The target is a nitrogen regulatory protein of the P-II family, from Bacteroidota.

Target sequence: MKMLVITSIKEDLLAVTHILEKAKVPVFSVTDTIGHKSEHNNYVLNNWFASGDAQTSALFFFSFTDDDKAQQALELVKKFNNETPSAFPIRAFIVPVEASSY

Starting minibinder: SNHFTISREGAETIAEVVIDIAEEAGSVEGAEHILRKIAEFMLGNGVNLREVIKVFREVASEYTDPDERLALSIFLDAMKDVDANS

A model of the two together, with the target as the first chain:
Amino acid sequence: MKMLVITSIKEDLLAVTHILEKAKVPVFSVTDTIGHKSEHNNYVLNNWFASGDAQTSALFFFSFTDDDKAQQALELVKKFNNETPSAFPIRAFIVPVEASSY
Amino acid sequence: SNHFTISREGAETIAEVVIDIAEEAGSVEGAEHILRKIAEFMLGNGVNLREVIKVFREVASEYTDPDERLALSIFLDAMKDVDANS
Repeated sequence: MKMLVITSIKEDLLAVTHILEKAKVPVFSVTDTIGHKSEHNNYVLNNWFASGDAQTSALFFFSFTDDDKAQQALELVKKFNNETPSAFPIRAFIVPVEASSY
Repeated sequence: SNHFTISREGAETIAEVVIDIAEEAGSVEGAEHILRKIAEFMLGNGVNLREVIKVFREVASEYTDPDERLALSIFLDAMKDVDANS
């Protein structure tokens, strides 16, 4: 069992959906909250959160799936990025998940 | 019943995912929203968040960069809140 996480820009929604279908992975899509300009701070030394961008277009996909499907989705993402170079590539992460003994 | 947890290695992978998501979100509010959705997704799939919190806290304590530490604390707080409300 793995947790598959995929990040993309909104323009890649169909590409990610097709990758997941081809890998036989169930799709769970969460649209990012529109990033609001932090005009009066989330005060901190935090360069990521102080960007001030009014909007983000990032999409986040989550799935629990078996090892073979997670690995196939990863391979298809790598293939897509190689064939379709972009400043904003699709990213995939595989998180190991274990049965609890308690 | 929550039947799953993560290994130390799994927690290290989640930490890198959390950091990446937070950087891309570009705001604390955006990061909180997405990271809460991850915690809810994990719980809904039978992950024992209390056990994950224990392992994740140890992994997160090894990070020193302020941006990374903030991102990891946002997720830690999200898991605690989701667990408390489950």

All structures and binding effects described here come from computation rather than measurement.

## Variant 1

The starting design is the first reference. Binder A25 grazes target T56, while F41 rests against target M3, F62, S63 and F64. What is the predicted effect of A25Y+F41L on binding?

A reduction. No reliable pose emerges, so contacts cannot show which change is responsible.

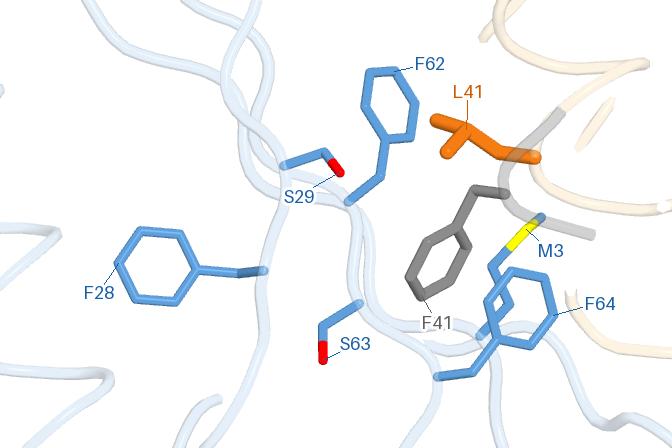
F41L beside target M3, F62, S63 and F64, with the old side chain gray, the new one orange and target residues blue. Here and below, any dashes link polar atoms that lie close in one sampled model; some don't hold up in repeat predictions, and the text doesn't count them.

## Variant 2

K37, in the binder's second helix, has no consistent target partner. Is K37R likely to strengthen binding?

No, it is probably neutral. Arginine only brushes target S29, V30 and T31, apparently adding little while keeping the positive charge.

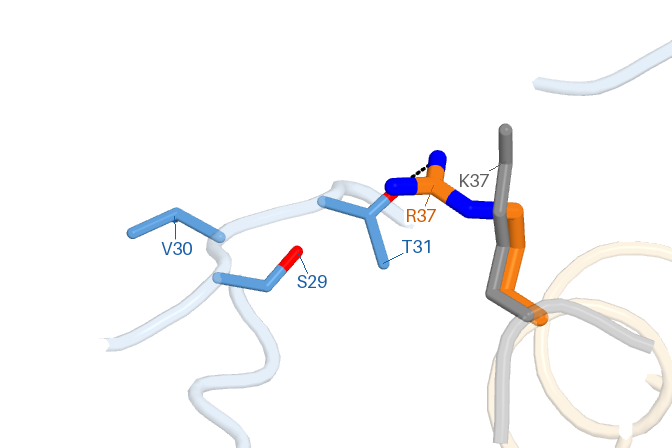
K37R near target S29, V30 and T31.

## Variant 3

Binder I21 touches target F60, while D67 lies against target N46 and W48 and hydrogen-bonds to the N47 backbone. Does I21N+D67V retain, exceed or fall short of the reference's predicted binding?

It falls short, and cannot be placed confidently. A polar group beside an aromatic ring or a lost hydrogen bond could each be responsible.

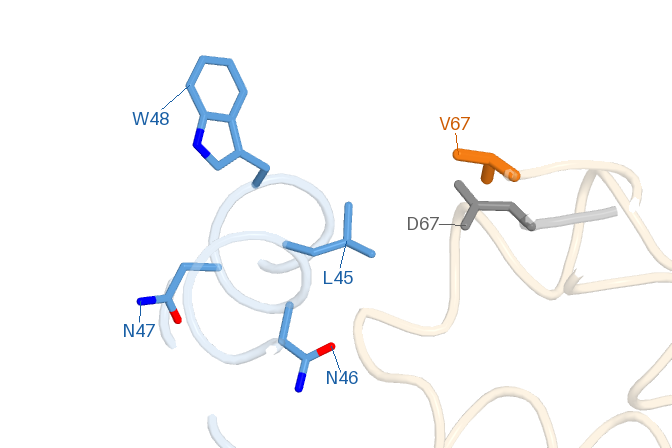
D67V with target N46, N47 and W48.

## Variant 4

Binder A25 and E51 skim target T56 and Y102, respectively. Does modelled binding survive A25R+E51Q intact?

Yes, intact. Neither new residue holds a steady contact, suggesting the old ones matter little. Binder F4 gains target M1.

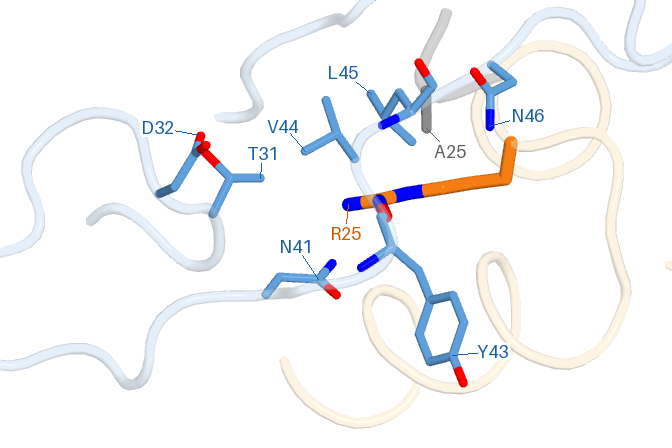
A25R near target T31, D32, Y43 and V44.

## Variant 5

In the binder's opening loop, F4 contacts target V97, E98 and A99, while T5 touches target S100 and shares a backbone hydrogen bond with E98. Should F4T+T5R bind less or more avidly than the reference?

About equally, by prediction. T4 keeps only target V97, and R5 loses S100. The backbone bond persists, which may explain the tolerance.

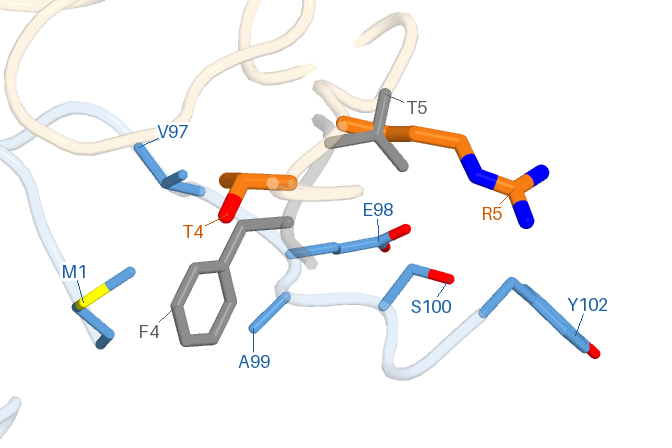
F4T+T5R alongside target V97, E98, A99 and S100.

## Variant 6

Binder E23 leans on target W48, and F41 covers target M3, F62, S63 and F64. What is the computed outcome of E23Q+F41S?

No meaningful shift. Q23 keeps W48, while S41 holds only F62. Binder M42 gains target F64 and binder F4 gains target M1, possibly offsetting the missing ring.

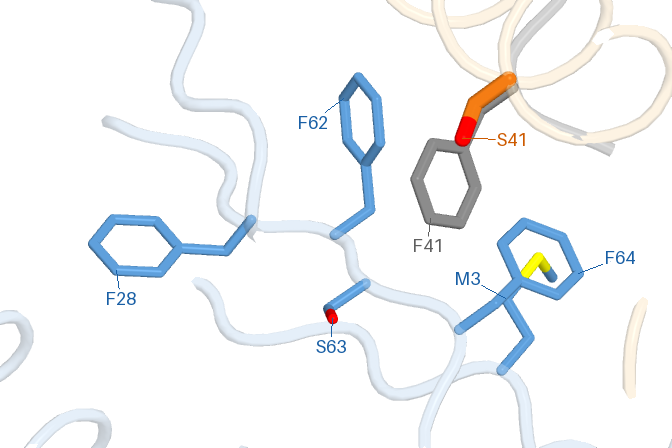
F41S facing target M3, F62, S63 and F64.

## Variant 7

I38, in the binder's second helix, sits against target F62. Is I38L likely to strengthen binding?

Yes, the predicted gain is large, and this becomes the reference. Leucine reaches target M3 as well as F62, so branching farther from the backbone probably fits this hydrophobic patch better. Binder F4 and K37 also gain target M1 and T31, respectively, while binder D67 loses target N46.

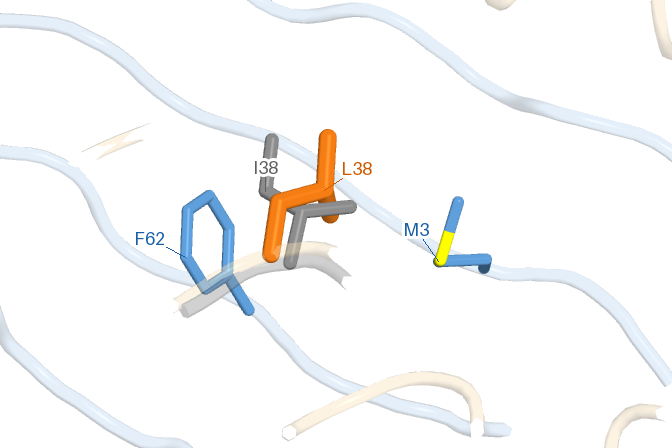
I38L beside target M3 and F62.

## Variant 8

Binder F4 touches target M1, V97 and A99. E24, in the first helix, contacts target F60, hydrogen-bonds to T7 and forms a salt bridge with R91. Does predicted binding survive F4Y+E24M intact?

Yes, and it improves, so both changes enter the reference. Y4 keeps the same partners, while M24 trades the polar bonds for packing against target S8, A58 and F60. Binder I19 and E68 lose target W48. Nonpolar packing may suit this site, but neither change is tested alone.

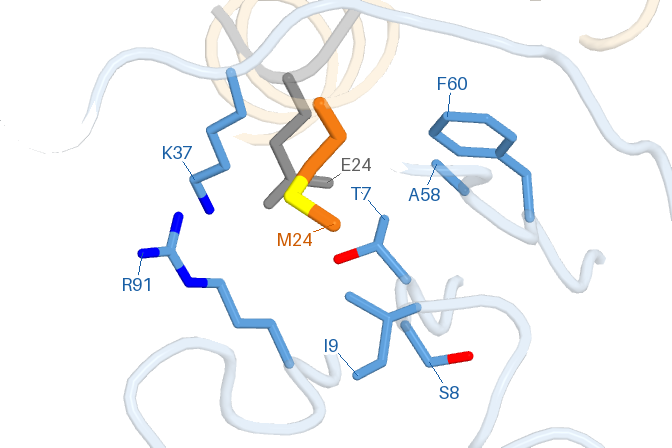
E24M among target T7, S8, A58, F60 and R91.

## Variant 9

Binder H3 pairs its backbone with that of target S100, and L38 spans target M3 and F62. Does H3Q+L38I retain, exceed or fall short of the reference's computed binding?

It falls far short. Q3 preserves the backbone bond, but I38 loses M3. Binder I21 also loses target F62, while M24 gains target T7. Undoing the favorable I38L is the likeliest cause.

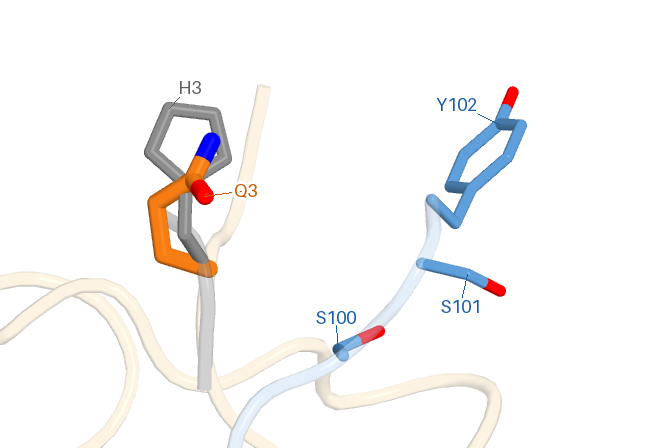
H3Q near target S100, S101 and Y102.

## Variant 10

Binder H3 bonds to target S100, and L70, in the fourth helix, meets target L45. Would you expect H3F+L70Q to bind less or more avidly?

About equally in the model. F3 keeps the backbone bond, and Q70 just grazes L45, suggesting that this packing is dispensable.

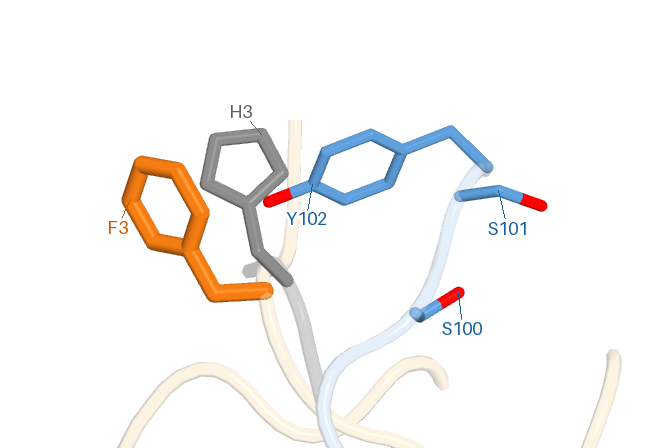
H3F with target S100, S101 and Y102.

## Variant 11

Binder H3 pairs with target S100, while I14, in the first helix, contacts target M3 and V95. What does H3E+I14M do to predicted binding?

Nothing meaningful. Both positions keep their partners, with flexible methionine plausibly filling isoleucine's space. Binder V28 and D67 gain target W48 and F49, respectively.

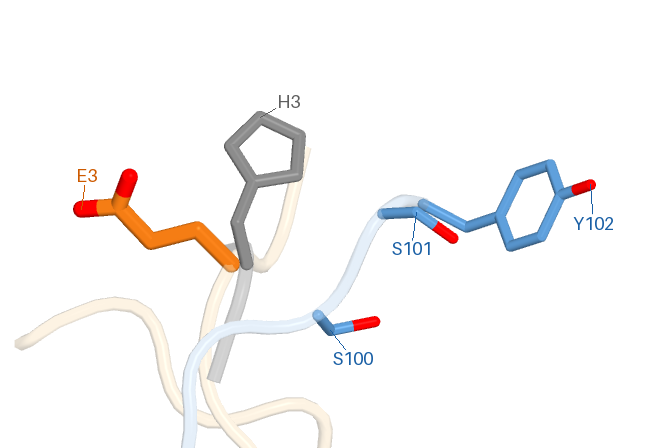
H3E beside target S100, S101 and Y102.

## Variant 12

Binder G10, in the first helix, lightly touches target V95 and P96, and D67 now rests on target V44 and L45. Is G10F+D67Y likely to strengthen binding?

No, it probably weakens it greatly. F10 meets target V95 and V97, and Y67 moves to target W48 and F49. Binder E9 and T13 gain target P96, but A22 loses target W48. The added bulk may disturb the fit, though neither ring can be singled out.

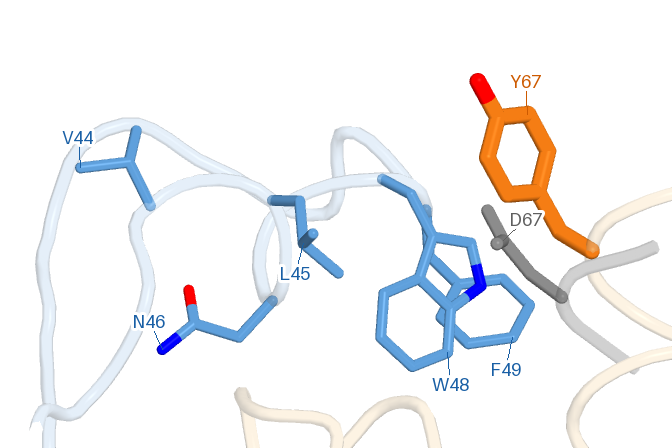
D67Y among target V44, L45, W48 and F49.

## Variant 13

Binder H3 holds target S100 through its backbone. Does H3Y retain, exceed or fall short of the reference's modelled binding?

It retains it. Tyrosine makes the same hydrogen bond, and its larger ring seems to add nothing.

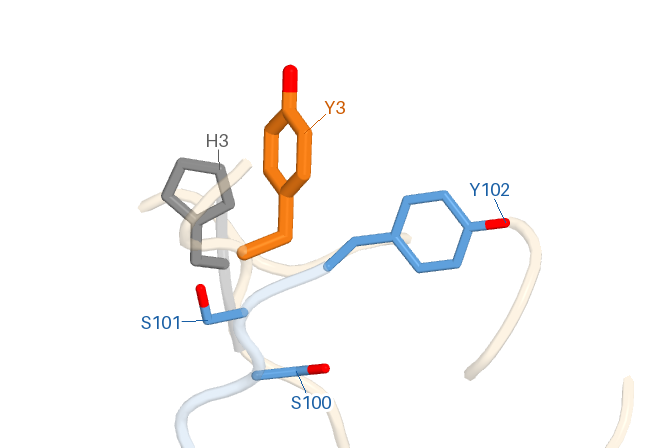
H3Y near target S100, S101 and Y102.

## Variant 14

The reference still has H3 bonded to target S100. Is binding expected to survive H3N intact?

Yes, intact. Asparagine maintains the backbone pairing, suggesting that no ring is needed here.

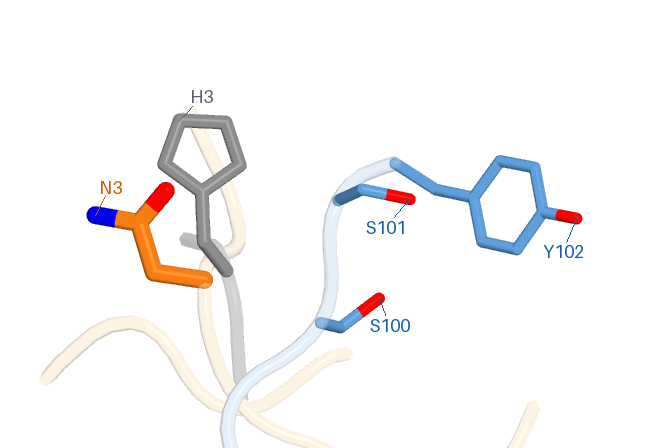
H3N alongside target S100, S101 and Y102.

## Variant 15

Binder F41, one helical turn from L38, spreads over target M3, F62, S63 and F64. Should F41L bind less or more avidly than the reference?

Far less avidly, by prediction. Leucine keeps only F62. Elsewhere, binder Y4, I19 and M24 gain target E98, W48 and T7, respectively, and L70 loses target L45. Lost aromatic coverage is a plausible cause, but E23Q+F41S is neutral in the starting design, so the ring's value may depend on its surroundings.

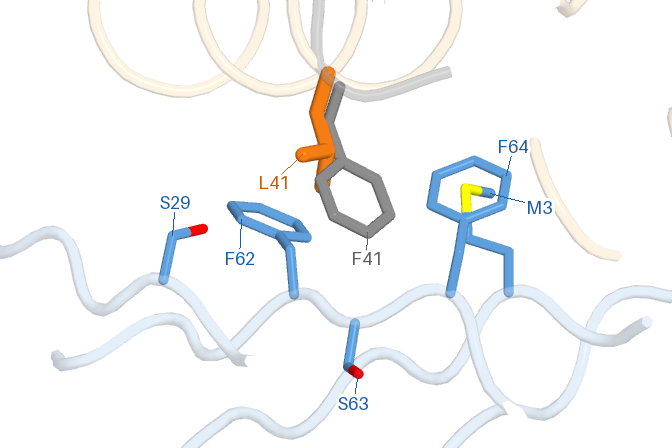
F41L facing target M3, F62, S63 and F64.

## Variant 16

I6, in the binder's opening loop, touches target V95. What is the modelled binding outcome of I6M?

No appreciable shift. Methionine reaches target V97 as well as V95, but binder I14 loses V95, so gain and loss may cancel.

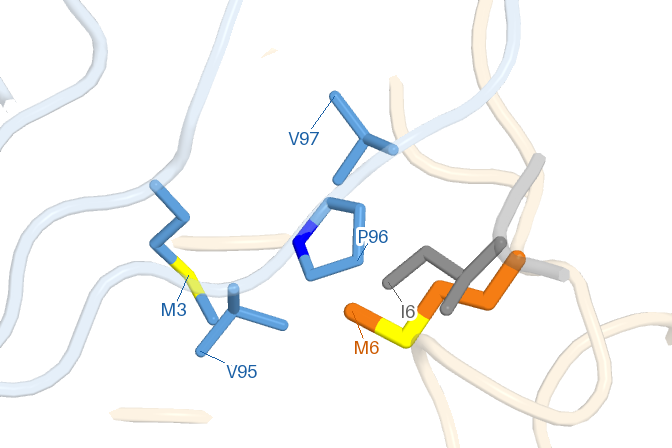
I6M with target M3, V95, P96 and V97.

## Variant 17

Binder L38 nestles against target M3 and F62. Is L38P likely to strengthen binding?

No, a large loss is predicted. Proline keeps only F62, while binder M24 and L70 lose target S8 and L45, respectively. Like isoleucine, proline misses M3, and its lack of a backbone NH may also distort the helix.

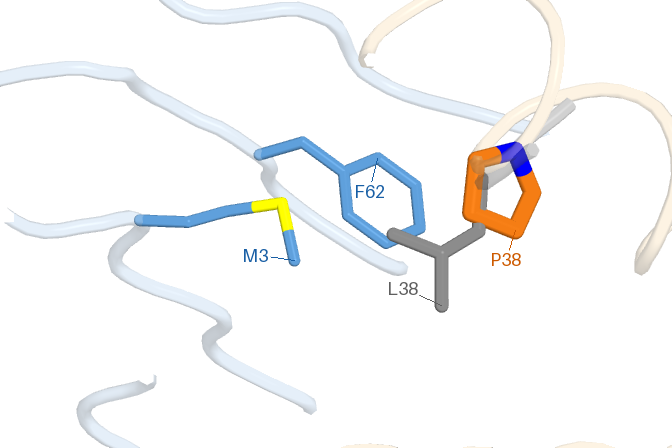
L38P beside target M3 and F62.

## Variant 18

Binder H3 makes a main-chain hydrogen bond to target S100. Does H3S retain, exceed or fall short of the reference's predicted binding?

It retains it, although binder L70 loses target L45. Even small serine preserves the bond, presumably because only backbone atoms take part.

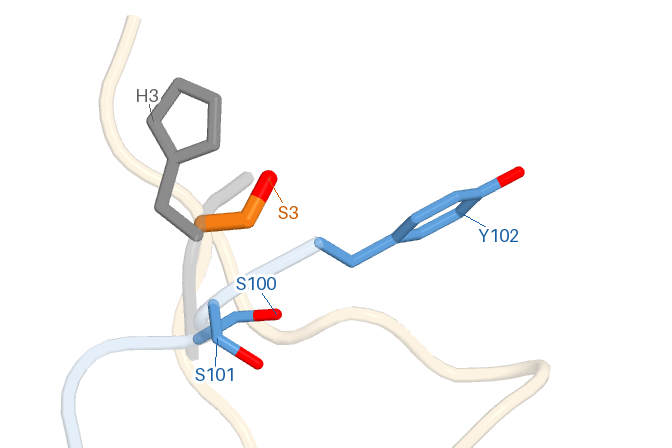
H3S near target S100, S101 and Y102.

## Variant 19

In the binder's first helix, I14 contacts target M3 and V95, and V17 contacts target V5 and F93. Does computed binding survive I14L+V17A intact?

Yes, and it improves, so both changes are kept. L14 holds only V95, A17 retains both partners, and binder L70 loses target L45. These contacts do not explain the gain. Both new residues favor helices more than their predecessors, which may help, but their separate contributions are unknown.

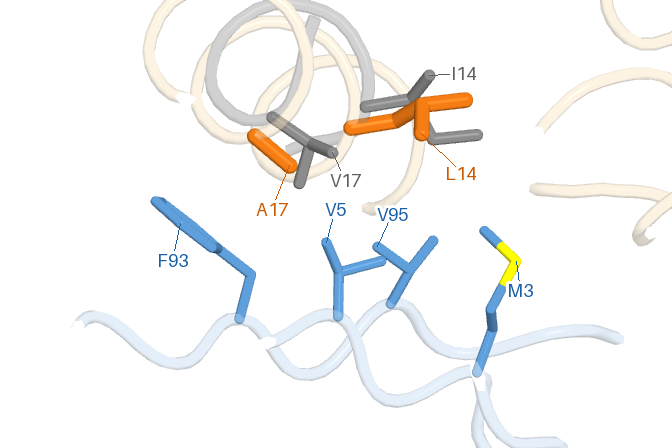
I14L+V17A among target M3, V5, F93 and V95.

## What the predictions favor

The best design overall carries F4Y+I14L+V17A+E24M+I38L. Its interface is confidently modelled, and it is predicted to bind far better than the start.

Final sequence: SNHYTISREGAETLAEAVIDIAEMAGSVEGAEHILRKLAEFMLGNGVNLREVIKVFREVASEYTDPDERLALSIFLDAMKDVDANS

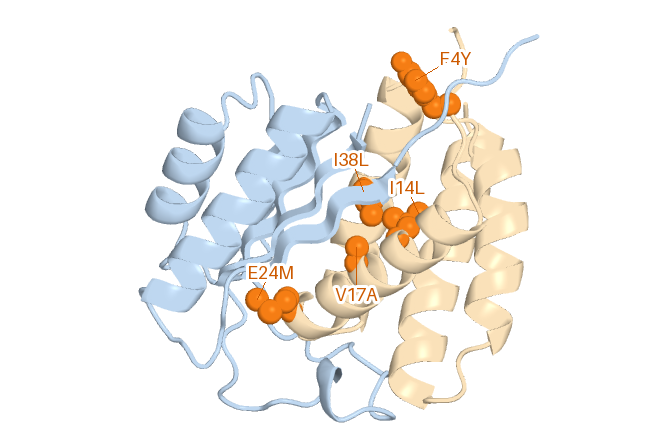
The final complex, with the target pale blue, the binder pale orange and side chains that differ from the start as orange spheres.

The predictions chiefly favor a close hydrophobic fit over target M3, F62 and F64. Binder position 38 prefers leucine, which reaches M3 where isoleucine and proline do not. With L38 present, position 41 strongly prefers phenylalanine to leucine.

Along the binder's first helix, the favored residues are nonpolar: L14 against target V95, small A17 against target V5 and F93, and M24 against target A58 and F60. Support for each comes only from paired changes. The best design also keeps binder I21 on target F60, binder D20 in a salt bridge with target R91, and binder A22 on target W48 and F49.

The binder's opening loop bonds to target E98 and S100 through its backbone, and position 3 accepts small, charged or aromatic side chains without evident benefit. The predictions argue against isoleucine or proline at 38, leucine at 41, and the pairs I21N+D67V and G10F+D67Y, so keeping G10, I21 and D67 is the cautious choice.